A binder for this site on RpfG, a cyclic di-GMP phosphodiesterase response regulator from Flavobacteriaceae, has to meet several kinds of chemistry at once. The largely helical surface presents a tryptophan and a methionine, an assortment of charged side chains, and a histidine whose ring can both pack and form hydrogen bonds. The binder here is a 115-residue nanobody. Every structure and outcome described is a computed prediction, with no binding experiment behind it.

Target sequence: MNNLSFFLIDDDEIFQFIMKNTIAEISPDIKIKFFSDGEKGMDFLKQNLGAATNLPDIILLDVNMPFMDGWEFLKEYKSLQTQIKKDVNIYLLTSSNNPHDIAMAKEISELSGYLVKPISKEGIKNLITNFPTTKWYNNEF

Starting nanobody: QVQLQESGGGLVQAGGSLRLSCAASGSISSSGQMTWYRQAPGKQREWVATMNSKGSLFYASSVEGRFTLSRDNAKNTVYLQMNSLKPEDTAVYYCNLWRDGVDYWGQGTQVTVSS

Backbone model:
């Protein structure tokens, strides 16, 4: 799993910096690409459907973003999913523990989990270890 | 401060329609997240549909294409239009408002779908 590719779709530049450093500490071979909103992330996916090396293995997707938020991203991703010819694990990220978002997220088959920020180094290792998974995962041990 | 009241439930035959209302008393004119849940006897509460704070609509797979959320801002009311009802839709339906970290719940309205 040392060649995994992450997308982080999150408008928080400080969080992006923290995640870049955390992933580099885990493995320098892991790639991470940043997008400041869901629309930019979605456009990149659409432009790279035929290039699996440019597509992510793991998407960390913030809920609250300008323009296209995490929920709207998931709605559009559902119609794109059949054209993505690789396993992709998508985790929703939030800064709050909204139980209604968790209930909704459990019904979205495109999601692998729902996580509350901040995400520890151990948390990131767990996402890597569980890849690829069809099991739903929340921010627990 | 905010009180929610569900209405519009009742008995309907399979294939029929009902419109549930979730009316809010108090000040909810600004953004909040409105969620419908349902609970059948002996089962866990089940997520049905959400209107998020931006107005985007999300549905459980079991109801997608049959149920539709809408909002009347003048009345502080969210509606759940339920079409092509099935016996499996029989449950007490609850609306929830999540705003600023606070939960508000209605008392529920019974929906019974007979075959």
């Amino acid at each position: 799993m040392n060649n995994l590719s992450f997308f982080l779709i999150d408008d928080d530049e400080i969080f992006q910096f923290i995640m870049k450093n955390t992933i580099a500490e885990i493995s320098p071979d892991i790639k991470i690409k940043f997008f400041s909103d869901g629309e930019k992330g979605m456009d990149f996916l659409k432009q790279n459907l035929g290039a699996a090396t440019n597509l992510p293995d793991i998407i960390l997707l913030d809920v609250n973003m300008p323009f296209m938020d995490g929920w709207e991203f998931l709605k559009e991703y559902k119609s794109l999913q059949t054209q993505i010819k690789k396993d992709v694990n998508i985790y929703l990220l939030t800064s709050s523990n909204n139980p209604h978002d968790i209930a909704m997220a459990k019904e979205i088959s495109e999601l692998s989990g729902y996580l509350v920020k901040p995400i520890s180094k151990e948390g990131i290792k767990n996402l890597i270890t569980n890849f690829p998974t069809t099991k739903w995962y929340n921010n627990e041990f | 401060q905010v009180q929610l009241q569900e209405s519009g439930g009742g008995l309907v035959q399979a294939g029929g329609s009902l419109r549930l209302s979730c009316a809010a008393s108090g000040s909810i004119s600004s953004s909040g997240q409105m969620t419908w849940y349902r609970q059948a006897p002996g089962k866990q509460r089940e997520w049905v549909a959400t209107m998020n704070s931006k107005g985007s609509l999300f549905y459980a797979s079991s109801v997608e294409g049959r149920f539709t959320l809408s909002r009347d801002n003048a009345k502080n009311t969210v509606y759940l239009q339920m079409n092509s009802l099935k016996p499996e839709d029989t449950a007490v339906y609850y609306c929830n408002l999540w705003r600023d970290g606070v939960d508000y719940w209605g008392q529920g309205t019974q929906v019974t779908v007979s075959s």

Residues are numbered sequentially along each chain, without an antibody numbering scheme. At the start, binder residues Y37, N96, W98, D103 and W105 surround target H100, while binder Q33 hydrogen-bonds to the neighbouring target D101. Binder W47, T50 and F58 cover target M104. Each round mutates the working design, meaning the best one so far, and is judged against it.

The first round makes the mutation N96G in CDR3, where the asparagine lies against target H100 and hydrogen-bonds to it. The prediction places N96G far below the working design, and it is discarded. No reliable bound arrangement emerges. Glycine has no side chain to offer the histidine and may also loosen the base of the loop, either of which could explain the loss.

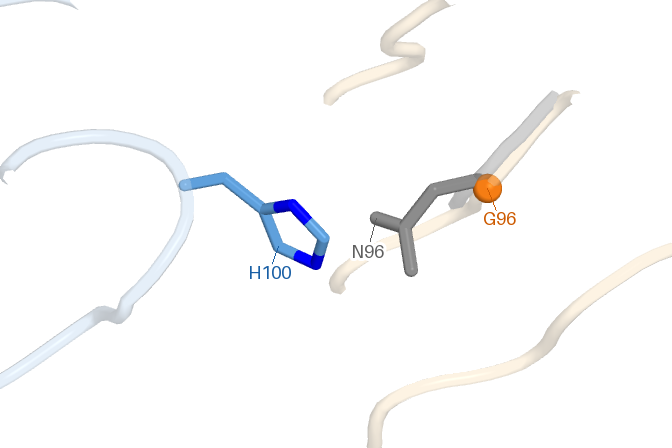
N96G beside target H100, with the old side chain in gray, the new residue in orange and the target in blue. Each close-up shows one of several predicted models, with close polar atoms joined by dashes; only those that persist from model to model count as bonds in the text.

Round two tries D103Y, replacing another CDR3 residue that both touches and hydrogen-bonds to target H100. Following this mutation, the complex is predicted to be far less stable, so the aspartate stays. The binder can no longer be placed with confidence. Tyrosine can form hydrogen bonds, but its ring is probably too large for a position among so many other partners of the histidine.

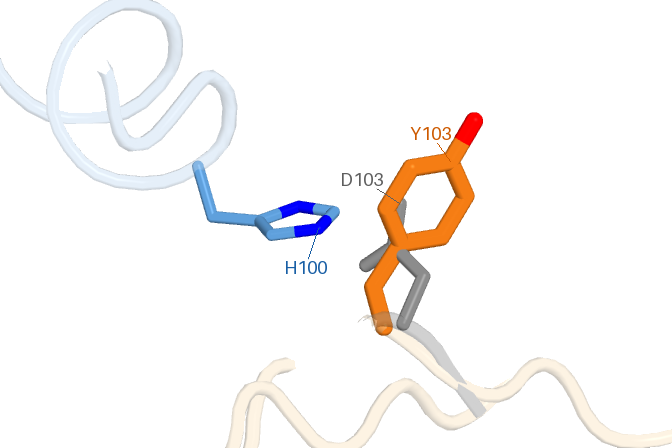
D103Y near target H100, with the variant superimposed on the earlier design's pose.

Round three moves to CDR2, where N52 only grazes target D69 and W71, and introduces N52T. With threonine here, the target is expected to be held more tightly, and the mutation joins the working design. T52 rests against target W71, plausibly because its methyl group suits an indole ring better than an amide does. Its neighbours adjust as well. Binder K54 gains a hydrogen bond to the backbone of target F67 and contact with target D69 and E72, while binder S56 loses its hydrogen bond to E72.

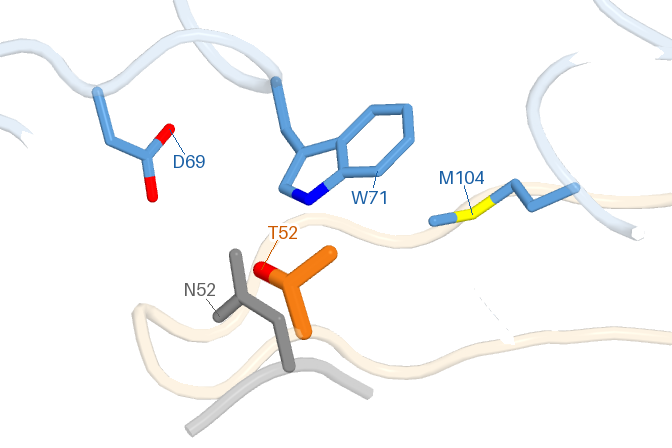
N52T with target D69, W71 and M104.

In round four the binder is changed by S53K, K54R and W98Y. S53 has no steady partner, K54 hydrogen-bonds to the backbone of target M65 and F67 while lying against D69 and E72, and W98 covers target N98, P99 and H100. What follows is a predicted enhancement of binding, and all three mutations are carried forward.

R54 gives up the bond to target M65, keeps the one to F67, and forms salt bridges with both D69 and E72. K53 has no steady contact at this stage, and Y98 retains target N98 and H100. Arginine's broad guanidinium group is well suited to spanning two carboxylates, but this round cannot apportion credit among the mutations.

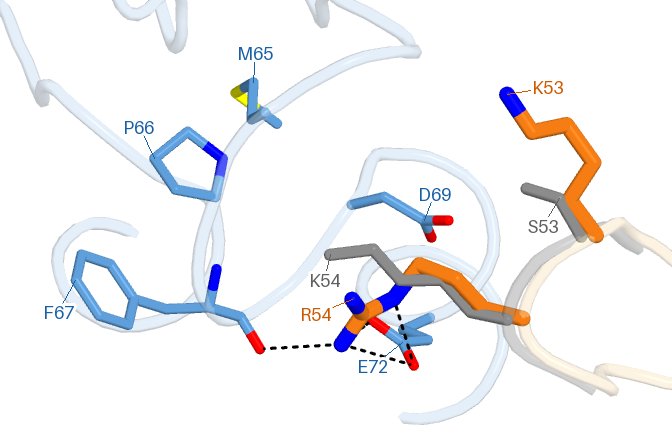
K54R and S53K with target M65, P66, F67, D69 and E72.

Round five tests S56E, at a serine that only brushes target W71 and E72. With glutamate introduced, the computed affinity falls, and serine is retained. The longer side chain reaches target E72 and brings two negative charges together, so repulsion probably outweighs the added contact.

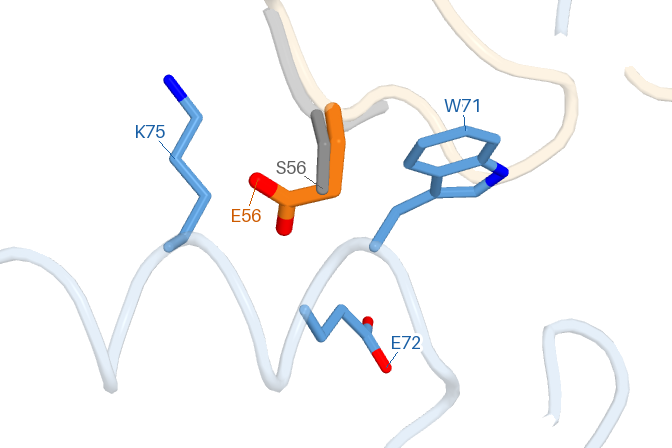
S56E with target W71, E72 and K75.

Round six pairs G32A in CDR1 with D103S in CDR3. The glycine makes no lasting contact, and the aspartate hydrogen-bonds to target H100. In this model, the pair appears to leave the nanobody better at binding, and both enter the working design. S103 preserves the hydrogen bond, so that interaction does not seem to need a negative charge. A32 finds no steady partner, and the contacts do not explain the gain.

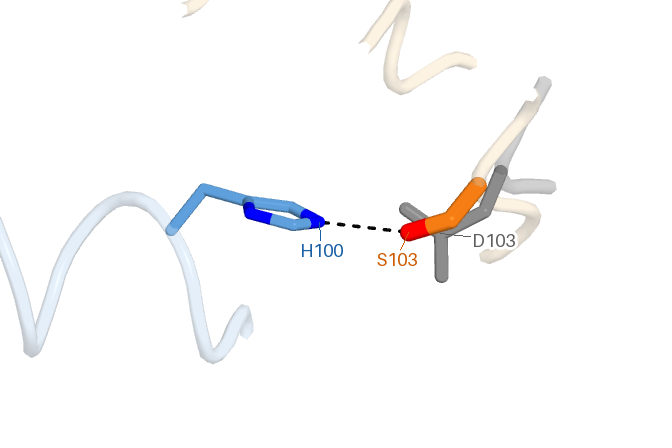
D103S beside target H100.

Round seven makes R54N, replacing the arginine that bridges target D69 and E72 and bonds to the F67 backbone. Modelling ranks the variant below the working design, which keeps its arginine. N54 touches target D69 and hydrogen-bonds to it, but engages neither E72 nor F67. A short, neutral amide apparently lacks the reach and charge to serve all three partners.

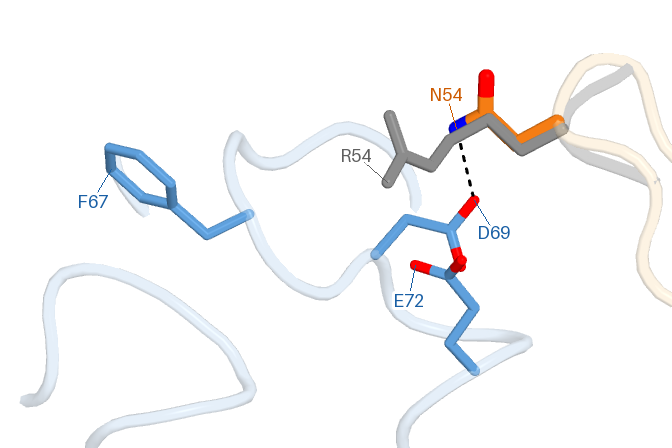
R54N with target F67, D69 and E72.

Round eight introduces Q33L in CDR1, where glutamine hydrogen-bonds to target D101. After the exchange, the modelled complex is much less stable, and the mutation is dropped. No dependable binding geometry is found. Leucine is of broadly similar size but cannot donate a side-chain hydrogen bond, so it may cover the target's carboxylate without compensating it for lost water.

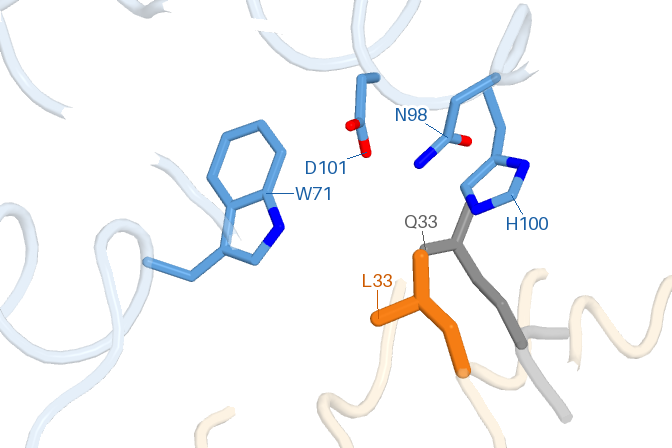
Q33L with target W71, N98, H100 and D101.

Round nine combines Q33Y and R54Y, altering both the partner of target D101 and the bridge between target D69 and E72. Were these adopted, the predicted hold on the target would be far weaker, so neither is kept. The binder's placement becomes uncertain. A rigid phenol probably cannot reproduce glutamine's bonding geometry, and it lacks arginine's charge, although the two effects cannot be separated here.

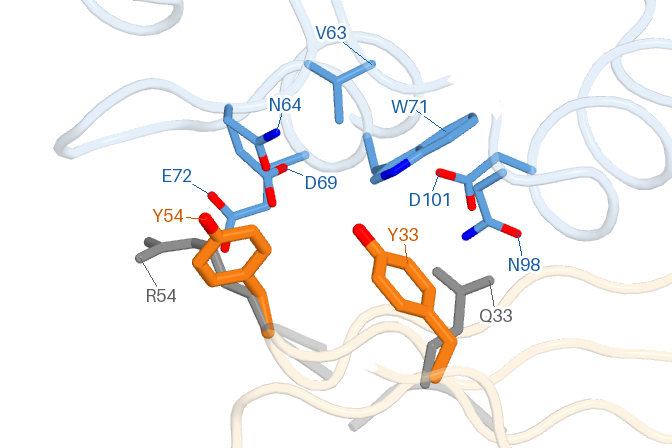
R54Y and Q33Y superimposed on the earlier design's pose, among target residues including D69, W71, E72 and D101.

Round ten changes the binder by T50I, L57E and Y98S. T50 touches target M104, the backbone of L57 hydrogen-bonds to target K75, and Y98 lies against target N98 and H100. The computed result is a severe impairment of binding, and the set is rejected. With no trustworthy pose, the cause remains open. Removing an aromatic wall beside the histidine is one candidate, as are added bulk at position 50 and a new negative charge in CDR2.

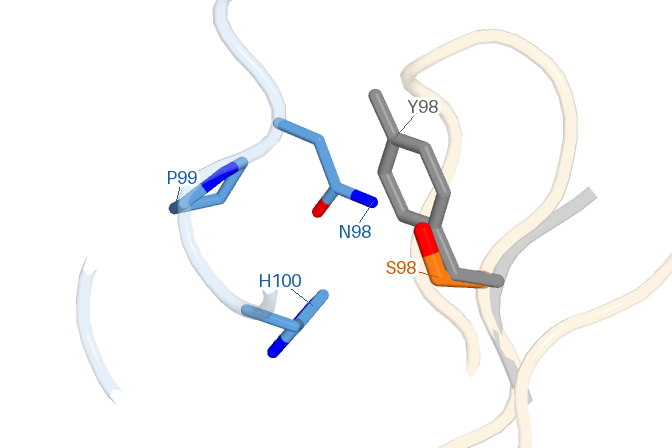
Y98S overlaid on the earlier design's pose, with target N98, P99 and H100.

Round eleven joins K53P to two reversions, Y98W and S103D. In the working design K53 now hydrogen-bonds to target N64, Y98 contacts target N98 and H100, and S103 bonds to that same histidine. With the three in place, predicted affinity drops, and the working design stands. P53 loses the bond to target N64, while W98 regains target P99 and D103 still bonds to H100. The lost bond or proline's constraint on the loop may be responsible, but the reversions also undo parts of two earlier gains.

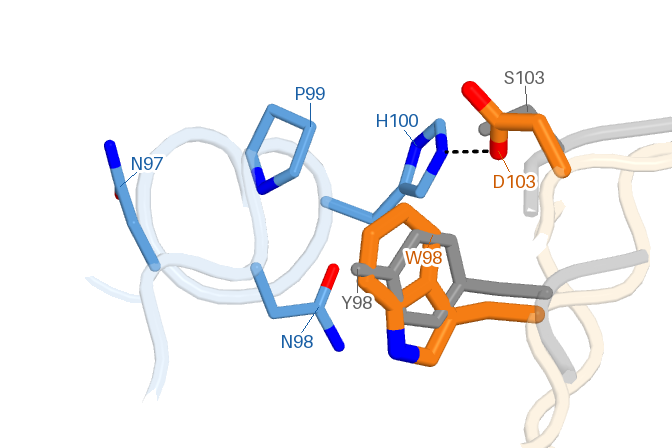
Y98W and S103D with target N97, N98, P99 and H100.

Round twelve brings L57F, N96S and Y98R. L57 bonds through its backbone to target K75, while N96 and Y98 both flank target H100, the asparagine with a hydrogen bond. In the model, these mutations leave the nanobody far worse at binding, and none is retained. No convincing complex forms. Disturbing two partners of the histidine at once is a plausible cause, though a contribution from F57 cannot be excluded.

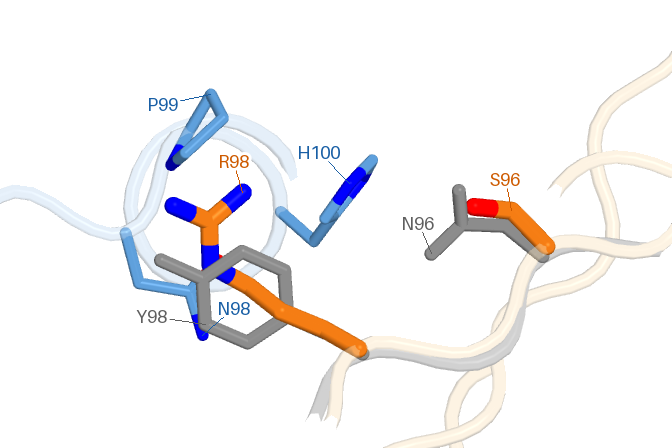
Y98R and N96S overlaid on the earlier design's pose, with target N98, P99 and H100.

Round thirteen tries R54H with S56M. The arginine engages target F67, D69 and E72, whereas the serine only skims W71 and E72. The calculation puts this pair far beneath the working design, and it is set aside. H54 scarcely reaches target D69, and M56 settles against target E72 and K75. Histidine is shorter than arginine and mostly uncharged at neutral pH, and the methionine's new contacts apparently do not make up for the missing salt bridges.

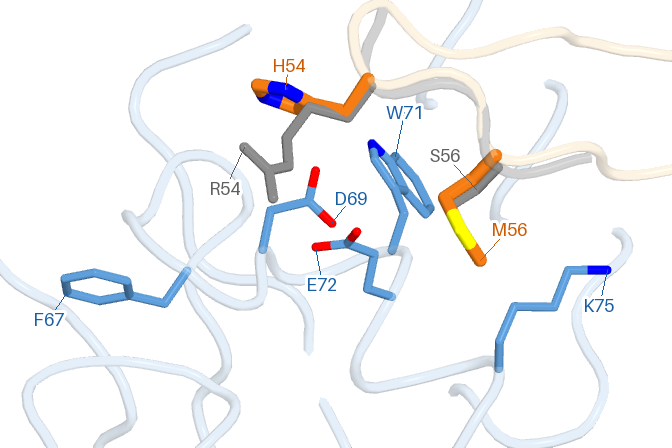
R54H and S56M with target F67, D69, W71, E72 and K75.

Round fourteen makes F58S in CDR2, where the phenyl ring sits among target W71, K75, M104 and I108. Following this mutation, the computed stability of the complex is much lower, and phenylalanine stays. The model finds no well-defined way to seat the binder. A small, polar serine would presumably leave this largely hydrophobic patch unfilled.

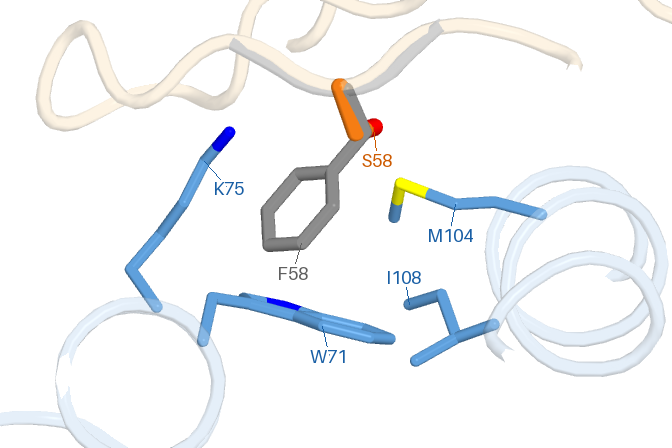
F58S superimposed on the earlier design's pose, with target W71, K75, M104 and I108.

Round fifteen replaces the same ring through F58L and adds K53R, at the lysine that bonds to target N64. Should both be adopted, the target is expected to be held far more weakly, so the working design is unchanged. R53 keeps the bond to target N64, and binder S56 regains one to target E72. L58 still touches target W71 and M104 but loses K75 and I108. This suggests that leucine is too small to span the patch, although its effect is not isolated.

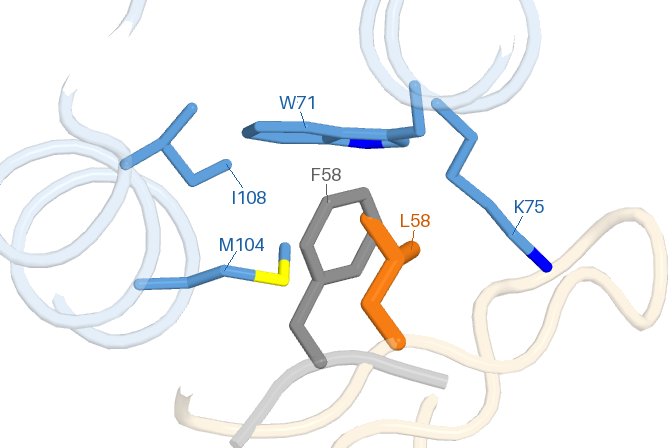
F58L with target W71, K75, M104 and I108.

In round sixteen the binder is changed by T35H, at a CDR1 threonine in marginal contact with target H100. The prediction is essentially no net effect on binding, and the mutation is not taken up. H35 presses against target H100, and binder S61 gains hydrogen bonds to target E107, but binder N96 no longer packs against H100. The gains and the loss may simply cancel.

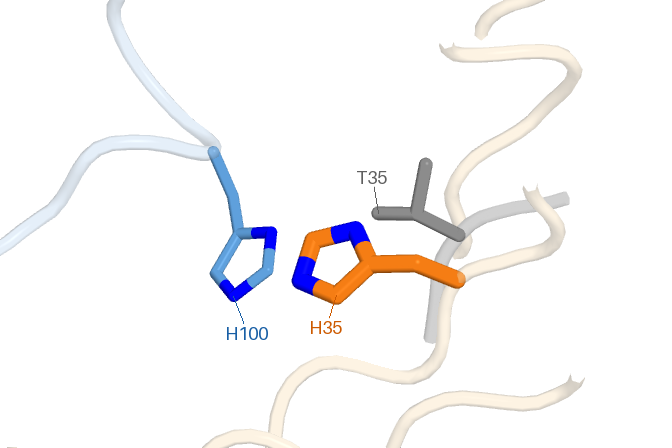
T35H beside target H100.

The best design overall is the one reached in round six, carrying G32A, N52T, S53K, K54R, W98Y and D103S. It is predicted to bind far better than the starting nanobody, and its interface is modelled with confidence.

Final nanobody: QVQLQESGGGLVQAGGSLRLSCAASGSISSSAQMTWYRQAPGKQREWVATMTKRGSLFYASSVEGRFTLSRDNAKNTVYLQMNSLKPEDTAVYYCNLYRDGVSYWGQGTQVTVSS

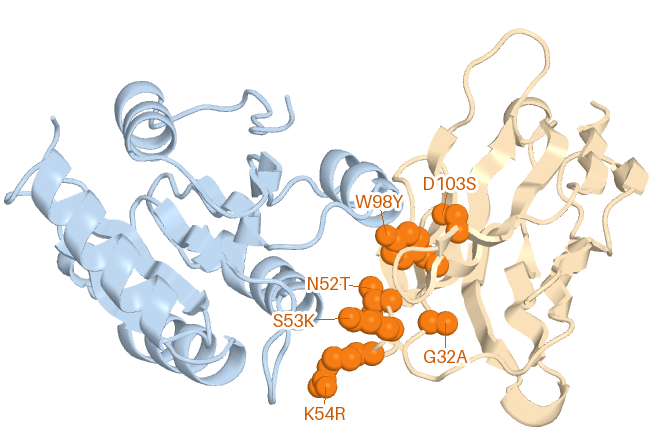
The whole final complex, with the target in pale blue, the binder in pale orange and the side chains that differ from the start as orange spheres.

The predictions favor a binder that meets three neighbouring chemistries on this target. Around target H100, they favor compact hydrogen-bonding side chains at binder positions 96 and 103, asparagine and serine in the best design, within an aromatic enclosure of Y37, Y98 and W105. Binder Q33 supplies a hydrogen-bond donor for the adjacent target D101. On the nonpolar patch around target W71 and M104, they favor a full aromatic ring at binder position 58 and threonine at 52, with W47 and T50 completing the cover. At the acidic pair of target D69 and E72, they favor the long, positively charged arginine at binder position 54. Nearby, binder K53 bonds to target N64, and the backbone of binder L57 to target K75.

The same predictions argue against glycine at binder position 96, a bulky ring at 103, a nonpolar side chain at 33, a neutral one at 54, an acid at 56 and a smaller residue at 58. Added contact alone is not enough, and it appears most useful when it matches the local charge and shape while leaving these central interactions intact.